# Sixteen Variants of a Two-Helix Binder for a Fungal NECAP PHear Domain

The target is the NECAP PHear domain-containing protein from Fungi, and the binder is a 90-residue minibinder.

Target sequence: MMNAVADDEFESVLWIARECYVYRLPPRTSSAGYKAAEWGDMEAFLWKGRLRILERGSENDPTNSTKCFIRLEDADTGELFANCPYTLDGKSVEPVLDSSRYYVIRVEDATTGQRAFLGMGFPERSDSFDFNVALQDWTKFSFTEFFIFSFCS

Starting binder, our first baseline: DDEEEEFIIKMFKEQFDFLIEKYKAVKKLIKEYKDDEKIKKIAKKFFEILESMFESYVKRFKKEMDEYGSDEIKEILEEFEEEFEEAENQ

Modelled complex:
């Protein structure tokens, strides 16, 4: 397992969704964005499990910066299905054009660094909203720490 | 429904206000240290990040508000866009 936390690292859970659904993406048909309606029958999902947003940092990092990960995990065992490193620019998570409950996420293999795109959705709109809030909260914190380090040190 | 809409507006307003505040703070630093090449380089990185964050927030706000269909929300978004443009031009 390449996801073990190093001795000088800490990991915090920022948010949890009990249930999320994953879909295969068809070839992109428009530069404007993605439409969940093009993913087929929503009841025919590729995978179902839980989603956790994690913050990982190092006590030895003078910037006090952290990294944010969106982990898709088996609900019963916690086994990792997919990992989405989240970035300050927000580009690893893109909302779809035709729904407030669905996203395209950029997942990455921790060992090889290879990337893929998956459709992802929540059963309730409130879960989707809280997902955005958690990501925005980390983004504000991360930007603030980066600003302080850059201009106050 | 109206309460949920108000909560969503408040949340996004706080995020947009944060971006505008930070944009103005970086502009102020550039004016104070205009001959400092280190400050100019760092500030360029911050402007690129802030612009990307703003674009991301606009997309998410539009998605959240399309399901409510409120004309008030469209006016609010236009107001935020104007404020950000003003911050960029100062």
């Amino acid at each position: 397992m390449m996801n073990a936390v190093a001795d000088d690292e800490f990991e915090s859970v920022l948010w949890i969704a009990r249930e999320c659904y994953v879909y295969r993406l068809p070839p992109r048909t428009s530069s404007a964005g993605y439409k969940a309606a093009e993913w087929g029958d929503m009841e025919a999902f590729l995978w179902k499990g839980r989603l956790r947003i994690l913050e990982r940092g190092s006590e030895n990092d003078p910037t006090n910066s952290t990294k944010c990960f969106i982990r898709l995990e088996d609900a019963d065992t916690g086994e990792l299905f997919a990992n989405c490193p989240y970035t300050l620019d927000g580009k690893s998570v893109e909302p779809v054009l035709d729904s407030s409950r669905y996203y395209v996420i950029r997942v990455e293999d921790a060992t090889t660094g290879q990337r893929a795109f998956l459709g992802m959705g929540f059963p309730e709109r409130s879960d989707s909203f809280d997902f955005n809030v958690a990501l925005q909260d980390w983004t504000k914190f991360s930007f603030t720490e980066f600003f302080i380090f850059s201009f106050c040190s | 429904d109206d309460e949920e809409e108000e909560f969503i507006i408040k949340m996004f307003k706080e995020q947009f206000d944060f971006l505008i505040e930070k944009y103005k703070a970086v502009k102020k630093l550039i004016k104070e240290y205009k001959d400092d090449e280190k400050i100019k380089k760092i500030a360029k990185k911050f402007f690129e990040i802030l612009e990307s964050m703003f674009e991301s927030y606009v997309k998410r706000f539009k998605k959240e508000m399309d399901e409510y269909g409120s004309d008030e929300i469209k006016e609010i978004l236009e107001e935020f866009e104007e404020e950000f443009e003003e911050a960029e031009n100062q």

Everything that follows, the structures and the calls on binding alike, is computed from predicted models; none of it is measured in a lab.

## 1. E64L

We evaluate binding for E64L, a single swap on the binder's second helix, and it is predicted to hurt binding. In the baseline, the binder's E64 forms a salt bridge with the target's R125, and its backbone also hydrogen-bonds to that arginine. With L64, the model doesn't settle on a trustworthy placement, so there are no new contacts to read. What we can say is that leucine offers R125 neither charge nor polarity, and that probably accounts for part of the loss. The baseline keeps E64.

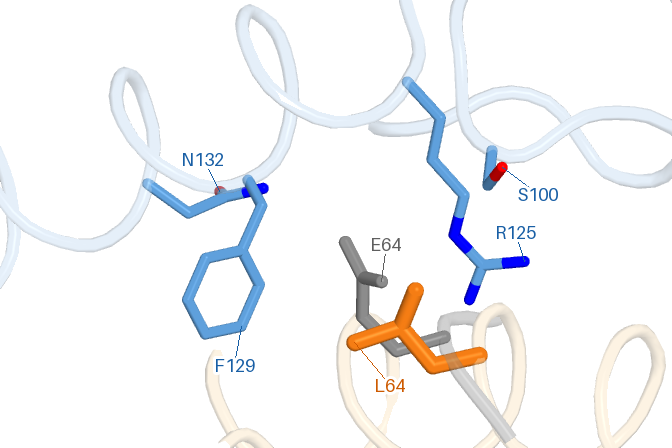
Close-up of E64L, the variant laid onto the earlier design's pose, with the old side chain in gray, the new one in orange and target residues S100, R125, F129 and N132 in blue. Dashes in these pictures mark polar contacts in a single prediction; only those that persist from model to model count as bonds in the text.

## 2. K63V

Predicted binding affinity following K63V turns out higher. Residue 63 is next door on the same helix. As a lysine, it lies against the target's P95 and L97 and hydrogen-bonds to the backbone of L97. As a valine, it gives up the hydrogen bond and the P95 contact, and keeps only its packing on L97. So the better variant has fewer contacts here, not more. A likely reason is that a small, greasy side chain suits a leucine neighbor better than a charged one does. V63 goes into the baseline.

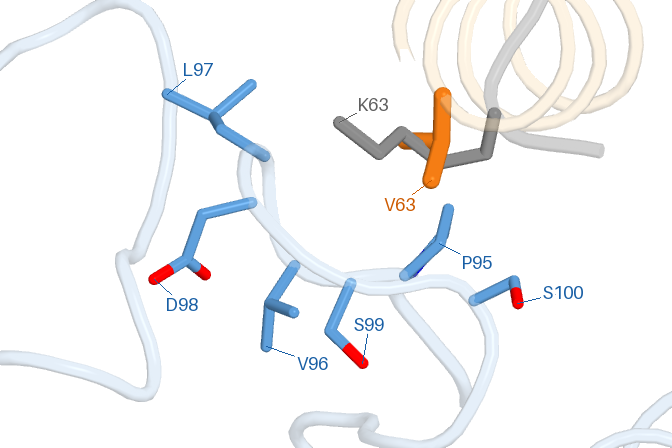
Close-up of K63V, with target residues P95, V96, L97, D98, S99 and S100.

## 3. S52K

If S52K is tested, it should come out behind the baseline. The binder's S52 sits on helix 2, just grazing the target's D89 and K91. The lysine that replaces it makes firmer contact with D89. On paper that looks attractive, a positive side chain meeting a negative one, yet the prediction goes the other way. The contacts don't tell us why. It's a useful caution: a plausible charge pairing isn't a guarantee. S52 stays.

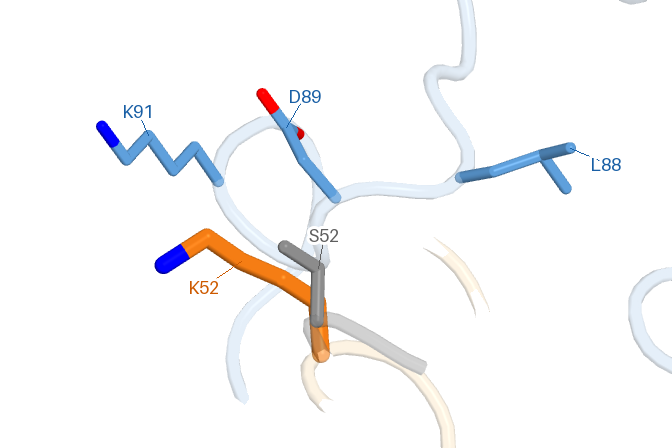
Close-up of S52K, with target residues L88, D89 and K91.

## 4. K22L and A25Q

Next comes a double swap on helix 1, K22L with A25Q. Predicted outcome: a loss of affinity. The binder's K22 packs against the target's F143, and L22 does the same. A25 only brushes F147, while Q25 packs against it properly. Further along, the binder's F46 loses its contact with the target's S150. One possible reason is that glutamine puts a polar group beside a greasy phenylalanine, but the two swaps arrive together, so we can't assign the blame. Neither is carried forward.

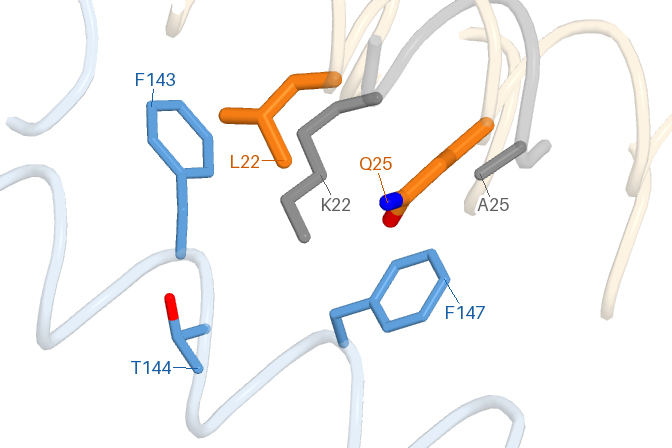
Close-up of K22L and A25Q, with target residues F143, T144 and F147.

## 5. Q15Y and K22N

Here is another pair on helix 1, Q15Y with K22N, and this one is predicted to help binding. The binder's Q15 hydrogen-bonds to the target's Q136 and packs on it. Y15 loses that hydrogen bond but lies against both Q136 and K140. At position 22, asparagine keeps the lysine's contact with F143. The larger, aromatic side chain at 15 covers more of the target, which may be what helps, though no variant separates it from K22N. Both swaps join the baseline.

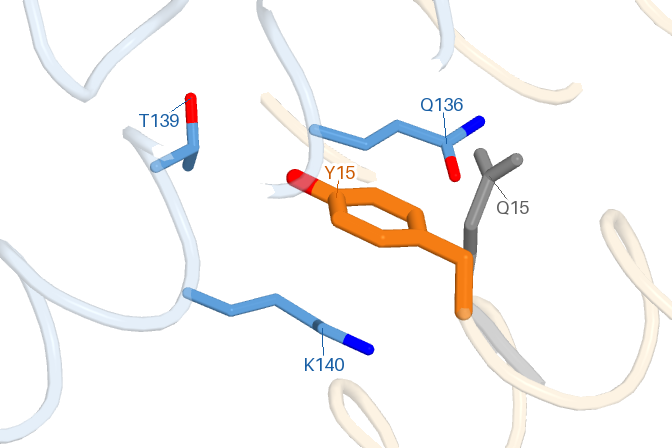
Close-up of Q15Y, with target residues Q136, T139 and K140.

## 6. I39D and F46L

Following I39D with F46L, both on helix 2, predicted binding affinity turns out about unchanged. The binder's I39 touches the target's F151, and D39 still does. F46 is the busier residue, packing on F143, F146, F147, S150 and F151. L46 keeps all four phenylalanines and drops only S150. Elsewhere, the binder's S52 loses a hydrogen bond to the backbone of D89, while its E67 picks up a contact with S99. Leucine is smaller than phenylalanine but just as greasy, which may be why so much of the packing survives. A small gain from one swap could also be hiding a small loss from the other. The baseline doesn't move.

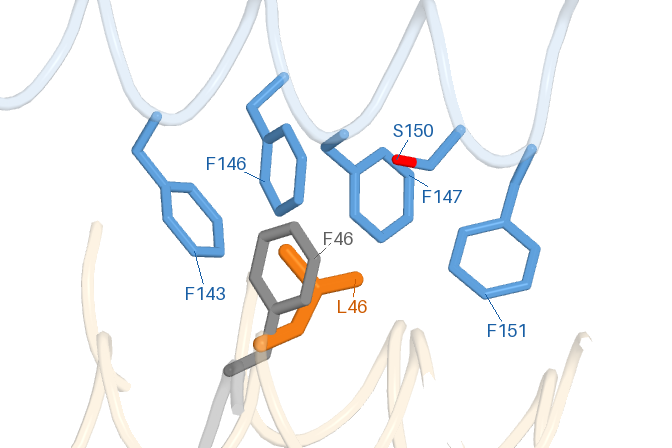
Close-up of F46L, with target residues F143, F146, F147, S150 and F151.

## 7. I42L and K59E

If I42L and K59E are tested together, they should come out behind the baseline. Both are on helix 2. The first is gentle: the binder's I42 packs on the target's F151, and L42 keeps that and adds S150. The second reverses a charge. K59 forms a salt bridge with the target's E94, and E59 leaves two negative side chains close together. That repulsion is the likelier culprit, though the pair is never split. Other contacts go too: the binder's E4 loses a salt bridge with R125, I49 its packing on L88, and S52 its hydrogen bond to the D89 backbone. In return, the backbone of E64 hydrogen-bonds to R125. I42 and K59 stay.

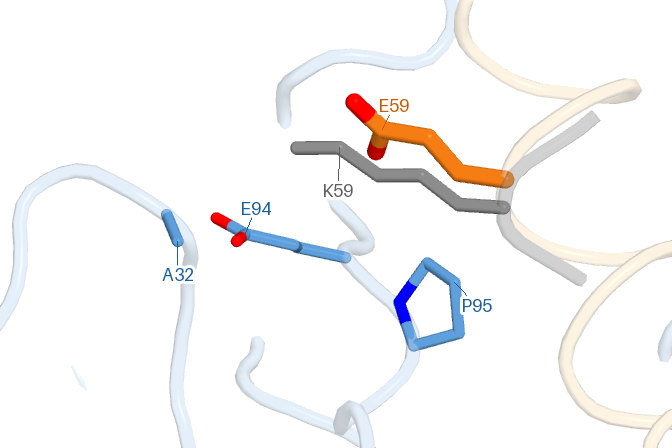
Close-up of K59E, with target residues A32, E94 and P95.

## 8. F7D

Now a single swap near the start of helix 1, F7D. Predicted outcome: a gain in affinity. The binder's F7 packs on the target's F129, and D7, perhaps surprisingly, still touches it. Around it, the binder's M11 gains N132, Y15 gains T139 and E67 gains S99, while Y57 loses a hydrogen bond to Q136. Trading a greasy aromatic for an acid beside a phenylalanine isn't an obvious improvement, and the contacts at position 7 don't explain it. D7 is carried forward all the same.

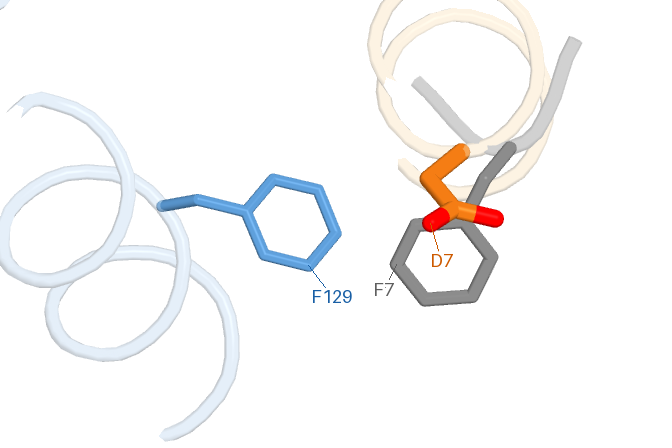
Close-up of F7D, with target residue F129.

## 9. E14Q and A43Y

We evaluate E14Q on helix 1 together with A43Y on helix 2, and the pair is predicted to hurt binding badly. The binder's residue 14 grazes the target's K140 both before and after. A43 grazes F151, and Y43 packs squarely on it. That local gain comes with losses: D7 lets go of F129, M11 of N132 and I39 of F151, though M53 picks up L88. Tyrosine is far bulkier than alanine, so crowding is a fair guess, but E14Q can't be ruled out as a contributor. The baseline keeps E14 and A43.

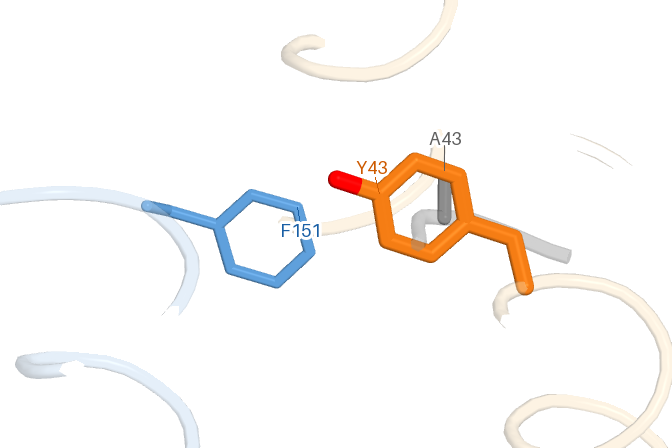
Close-up of A43Y, with target residue F151.

## 10. A43K

Predicted binding affinity following A43K turns out lower. This time position 43 changes alone. The binder's alanine has only a light touch on the target's F151, and the lysine finds no lasting contact at all. Two neighbors do a little better, with I42 reaching S150 and M53 reaching T139, but that doesn't rescue the variant. Lysine, like tyrosine, is much larger than alanine, so a small residue probably suits this spot. A43 stays.

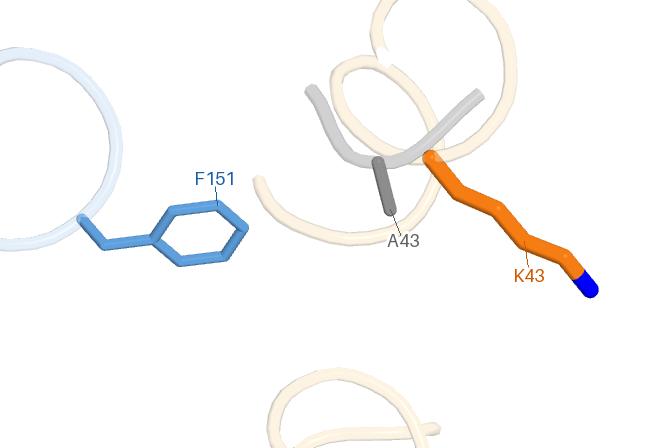
Close-up of A43K, with target residue F151.

## 11. N22D and R60M

If N22D and R60M are tested together, they should come out far behind the baseline. The binder's N22, on helix 1, packs on the target's F143. Its R60, on helix 2, hydrogen-bonds to Y86 and N132 and packs on P95. For the variant, the model gives no placement we can rely on at either position, so we reason from what is removed. Methionine has no charge and can't replace arginine's hydrogen bonds, which may explain much of the drop. N22D also brings in a negative charge, and its share is unknown. Both swaps are set aside.

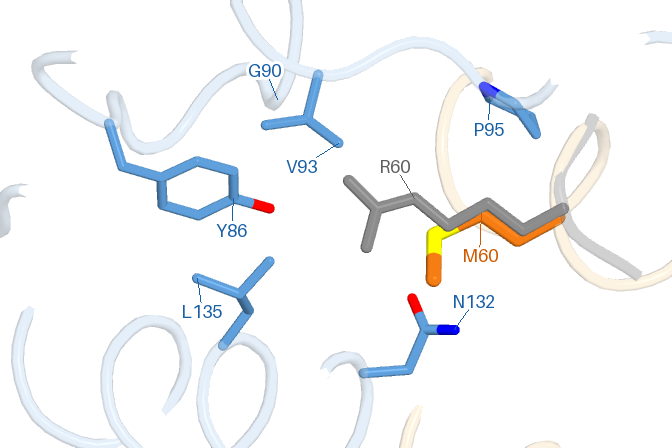
Close-up of R60M, the variant laid onto the earlier design's pose, with target residues Y86, G90, V93, P95, N132 and L135.

## 12. M53L and S56K

Two swaps one helical turn apart on helix 2: M53L with S56K. Predicted outcome: a large gain in affinity. The binder's M53 packs on the target's F143, while L53 packs on D89 and T139 instead. The bigger change is at 56. The serine there barely meets D89 and G90. The lysine hydrogen-bonds to Y86 and to the backbones of G90 and V93, and packs on G90 and P95. Nearby, I49 gains D89 and K59 gains L97. On helix 1, D7 loses F129, M11 loses N132 and Y15 loses T139. The long, polar reach of K56 is a reasonable explanation, but M53L comes along with it and may matter too. Both enter the baseline.

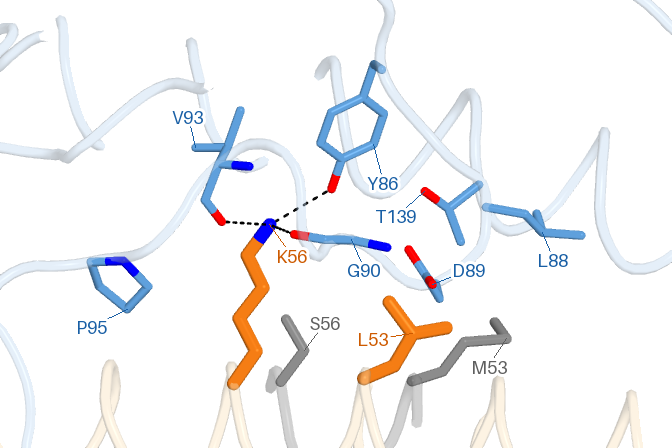
Close-up of S56K and M53L, with target residues Y86, L88, D89, G90, V93, P95 and T139.

## 13. F18Y

We evaluate F18Y, a single swap on helix 1, and it is predicted to hurt binding. The binder's F18 packs on the target's K140 and F143. Y18 holds on to K140 and loses F143. One turn or so away, M11 also drops V133 and Q136. The two side chains differ by a single hydroxyl, so the added polarity is probably unwelcome next to F143. F18 stays.

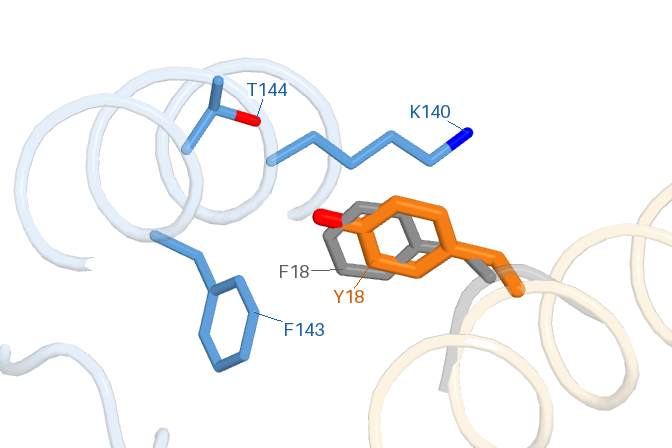
Close-up of F18Y, with target residues K140, F143 and T144.

## 14. S52P and L53I

Predicted binding affinity following S52P with L53I turns out far lower. These are neighbors on helix 2. In the current baseline, the binder's S52 packs on the target's D89 and hydrogen-bonds to its backbone; P52 keeps only the packing. L53 packs on D89 and T139, while I53 just skims L88 and D89. The whole binder shifts on the target. I8 loses F129, N22 loses F143 and F46 loses F146, and new contacts from D7 to F129 and from M11 and F12 to N132 don't make up for it. Proline fits poorly within a helix, so it is a natural suspect, though L53I isn't tested apart from it. Neither swap is kept.

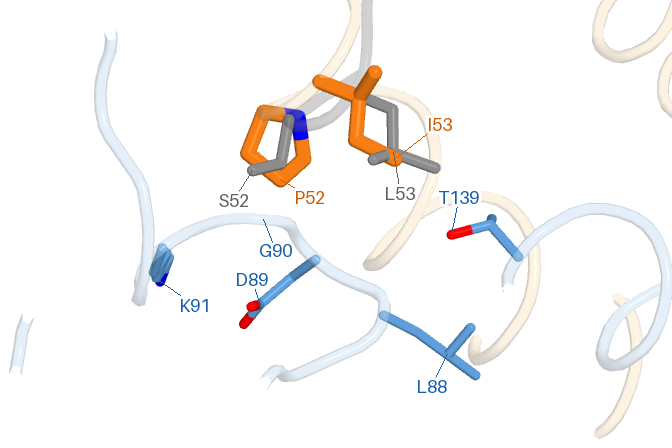
Close-up of L53I and S52P, with target residues L88, D89, G90, K91 and T139.

## 15. M11Y and Y57Q

If M11Y and Y57Q are tested together, they should come out level with the baseline. The two residues sit on different helices, and both face the target's Q136. The binder's M11 packs on F129, V133 and Q136; Y11 keeps all three and adds a hydrogen bond to Q136. Y57 packs on Q136, and Q57 hydrogen-bonds to it instead. Against that, K59 loses P95 and L97, and R60 trades S100 for N132. Gains and losses may simply cancel. With no predicted advantage, the baseline stays put.

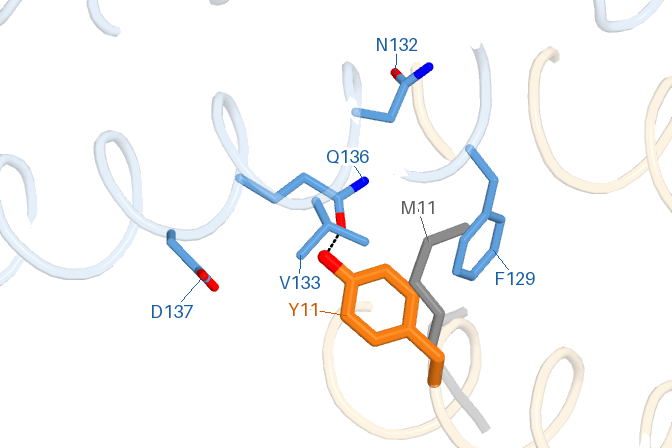
Close-up of M11Y, with target residues F129, N132, V133, Q136 and D137.

## 16. Y57F and E64Y

Last, two swaps on helix 2, Y57F with E64Y. Predicted outcome: no real change in affinity. The binder's Y57 packs on the target's Q136, and F57 has no stable contact. E64 gives up its salt bridge with R125, and Y64 packs on S100 instead. K56 rearranges, losing its hydrogen bonds to Y86 and the G90 backbone while gaining a salt bridge with E94 and packing on K91. R60 gains a hydrogen bond to Q136, and M11 loses its contact there. Tyrosine, unlike leucine, still brings some polarity to position 64, which may soften the loss of charge. The baseline stands.

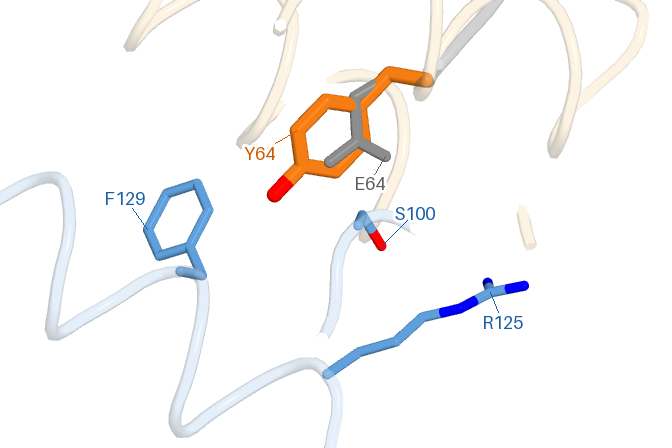
Close-up of E64Y, with target residues S100, R125 and F129.

## The design we end with

The best design overall is the variant from M53L with S56K, which also carries K63V, Q15Y, K22N and F7D. It is predicted to bind far better than the starting binder.

Final binder: DDEEEEDIIKMFKEYFDFLIENYKAVKKLIKEYKDDEKIKKIAKKFFEILESLFEKYVKRFKVEMDEYGSDEIKEILEEFEEEFEEAENQ

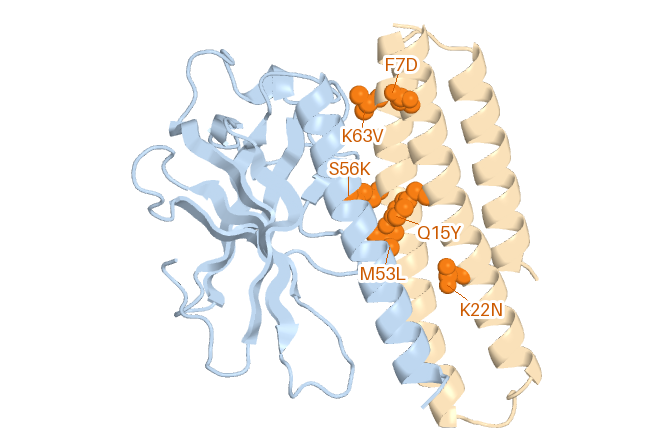
The whole final complex, with the target in pale blue, the binder in pale orange and the side chains that differ from the start as orange spheres.

## What this target wants from a binder

The heart of the interface is the target's row of phenylalanines, F143, F146, F147 and F151. The predictions favor meeting it with greasy side chains, which in the final binder are F18, V26, L29, I39, I42, F46, I49 and L50. Position 18 wants phenylalanine rather than tyrosine. Position 46 seems to accept leucine, though we see that only alongside I39D. Position 43, at the edge of this patch, looks best small: lysine alone is worse, and tyrosine, paired with E14Q, is much worse.

The second region is the target's loop and strand from L88 to S100. Here the predictions favor valine at 63, and a long, positive lysine at 56 together with leucine at 53. They also favor keeping the positive charges at 59 and 60, although the evidence for both comes from paired swaps. Serine is the best choice seen at 52: lysine is worse, and proline, tried with L53I, is much worse.

The third region is around the target's R125 and Q136. An acid at 64 pairs well with R125 and leucine there is worse, but tyrosine holds level when Y57F comes with it, so the charge isn't strictly essential. Positions 11 and 57 look forgiving in the pairs tried. Tyrosine at 15 and asparagine at 22 are favored as a pair, and aspartate at 7 is favored on its own, for reasons the contacts leave open.

What to avoid, then, is bulk at 43, added polarity at 18, proline at 52, and negative charge facing E94. And don't judge a swap by counting its contacts: K63V loses some and is predicted better, while S52K firms one up and is predicted worse.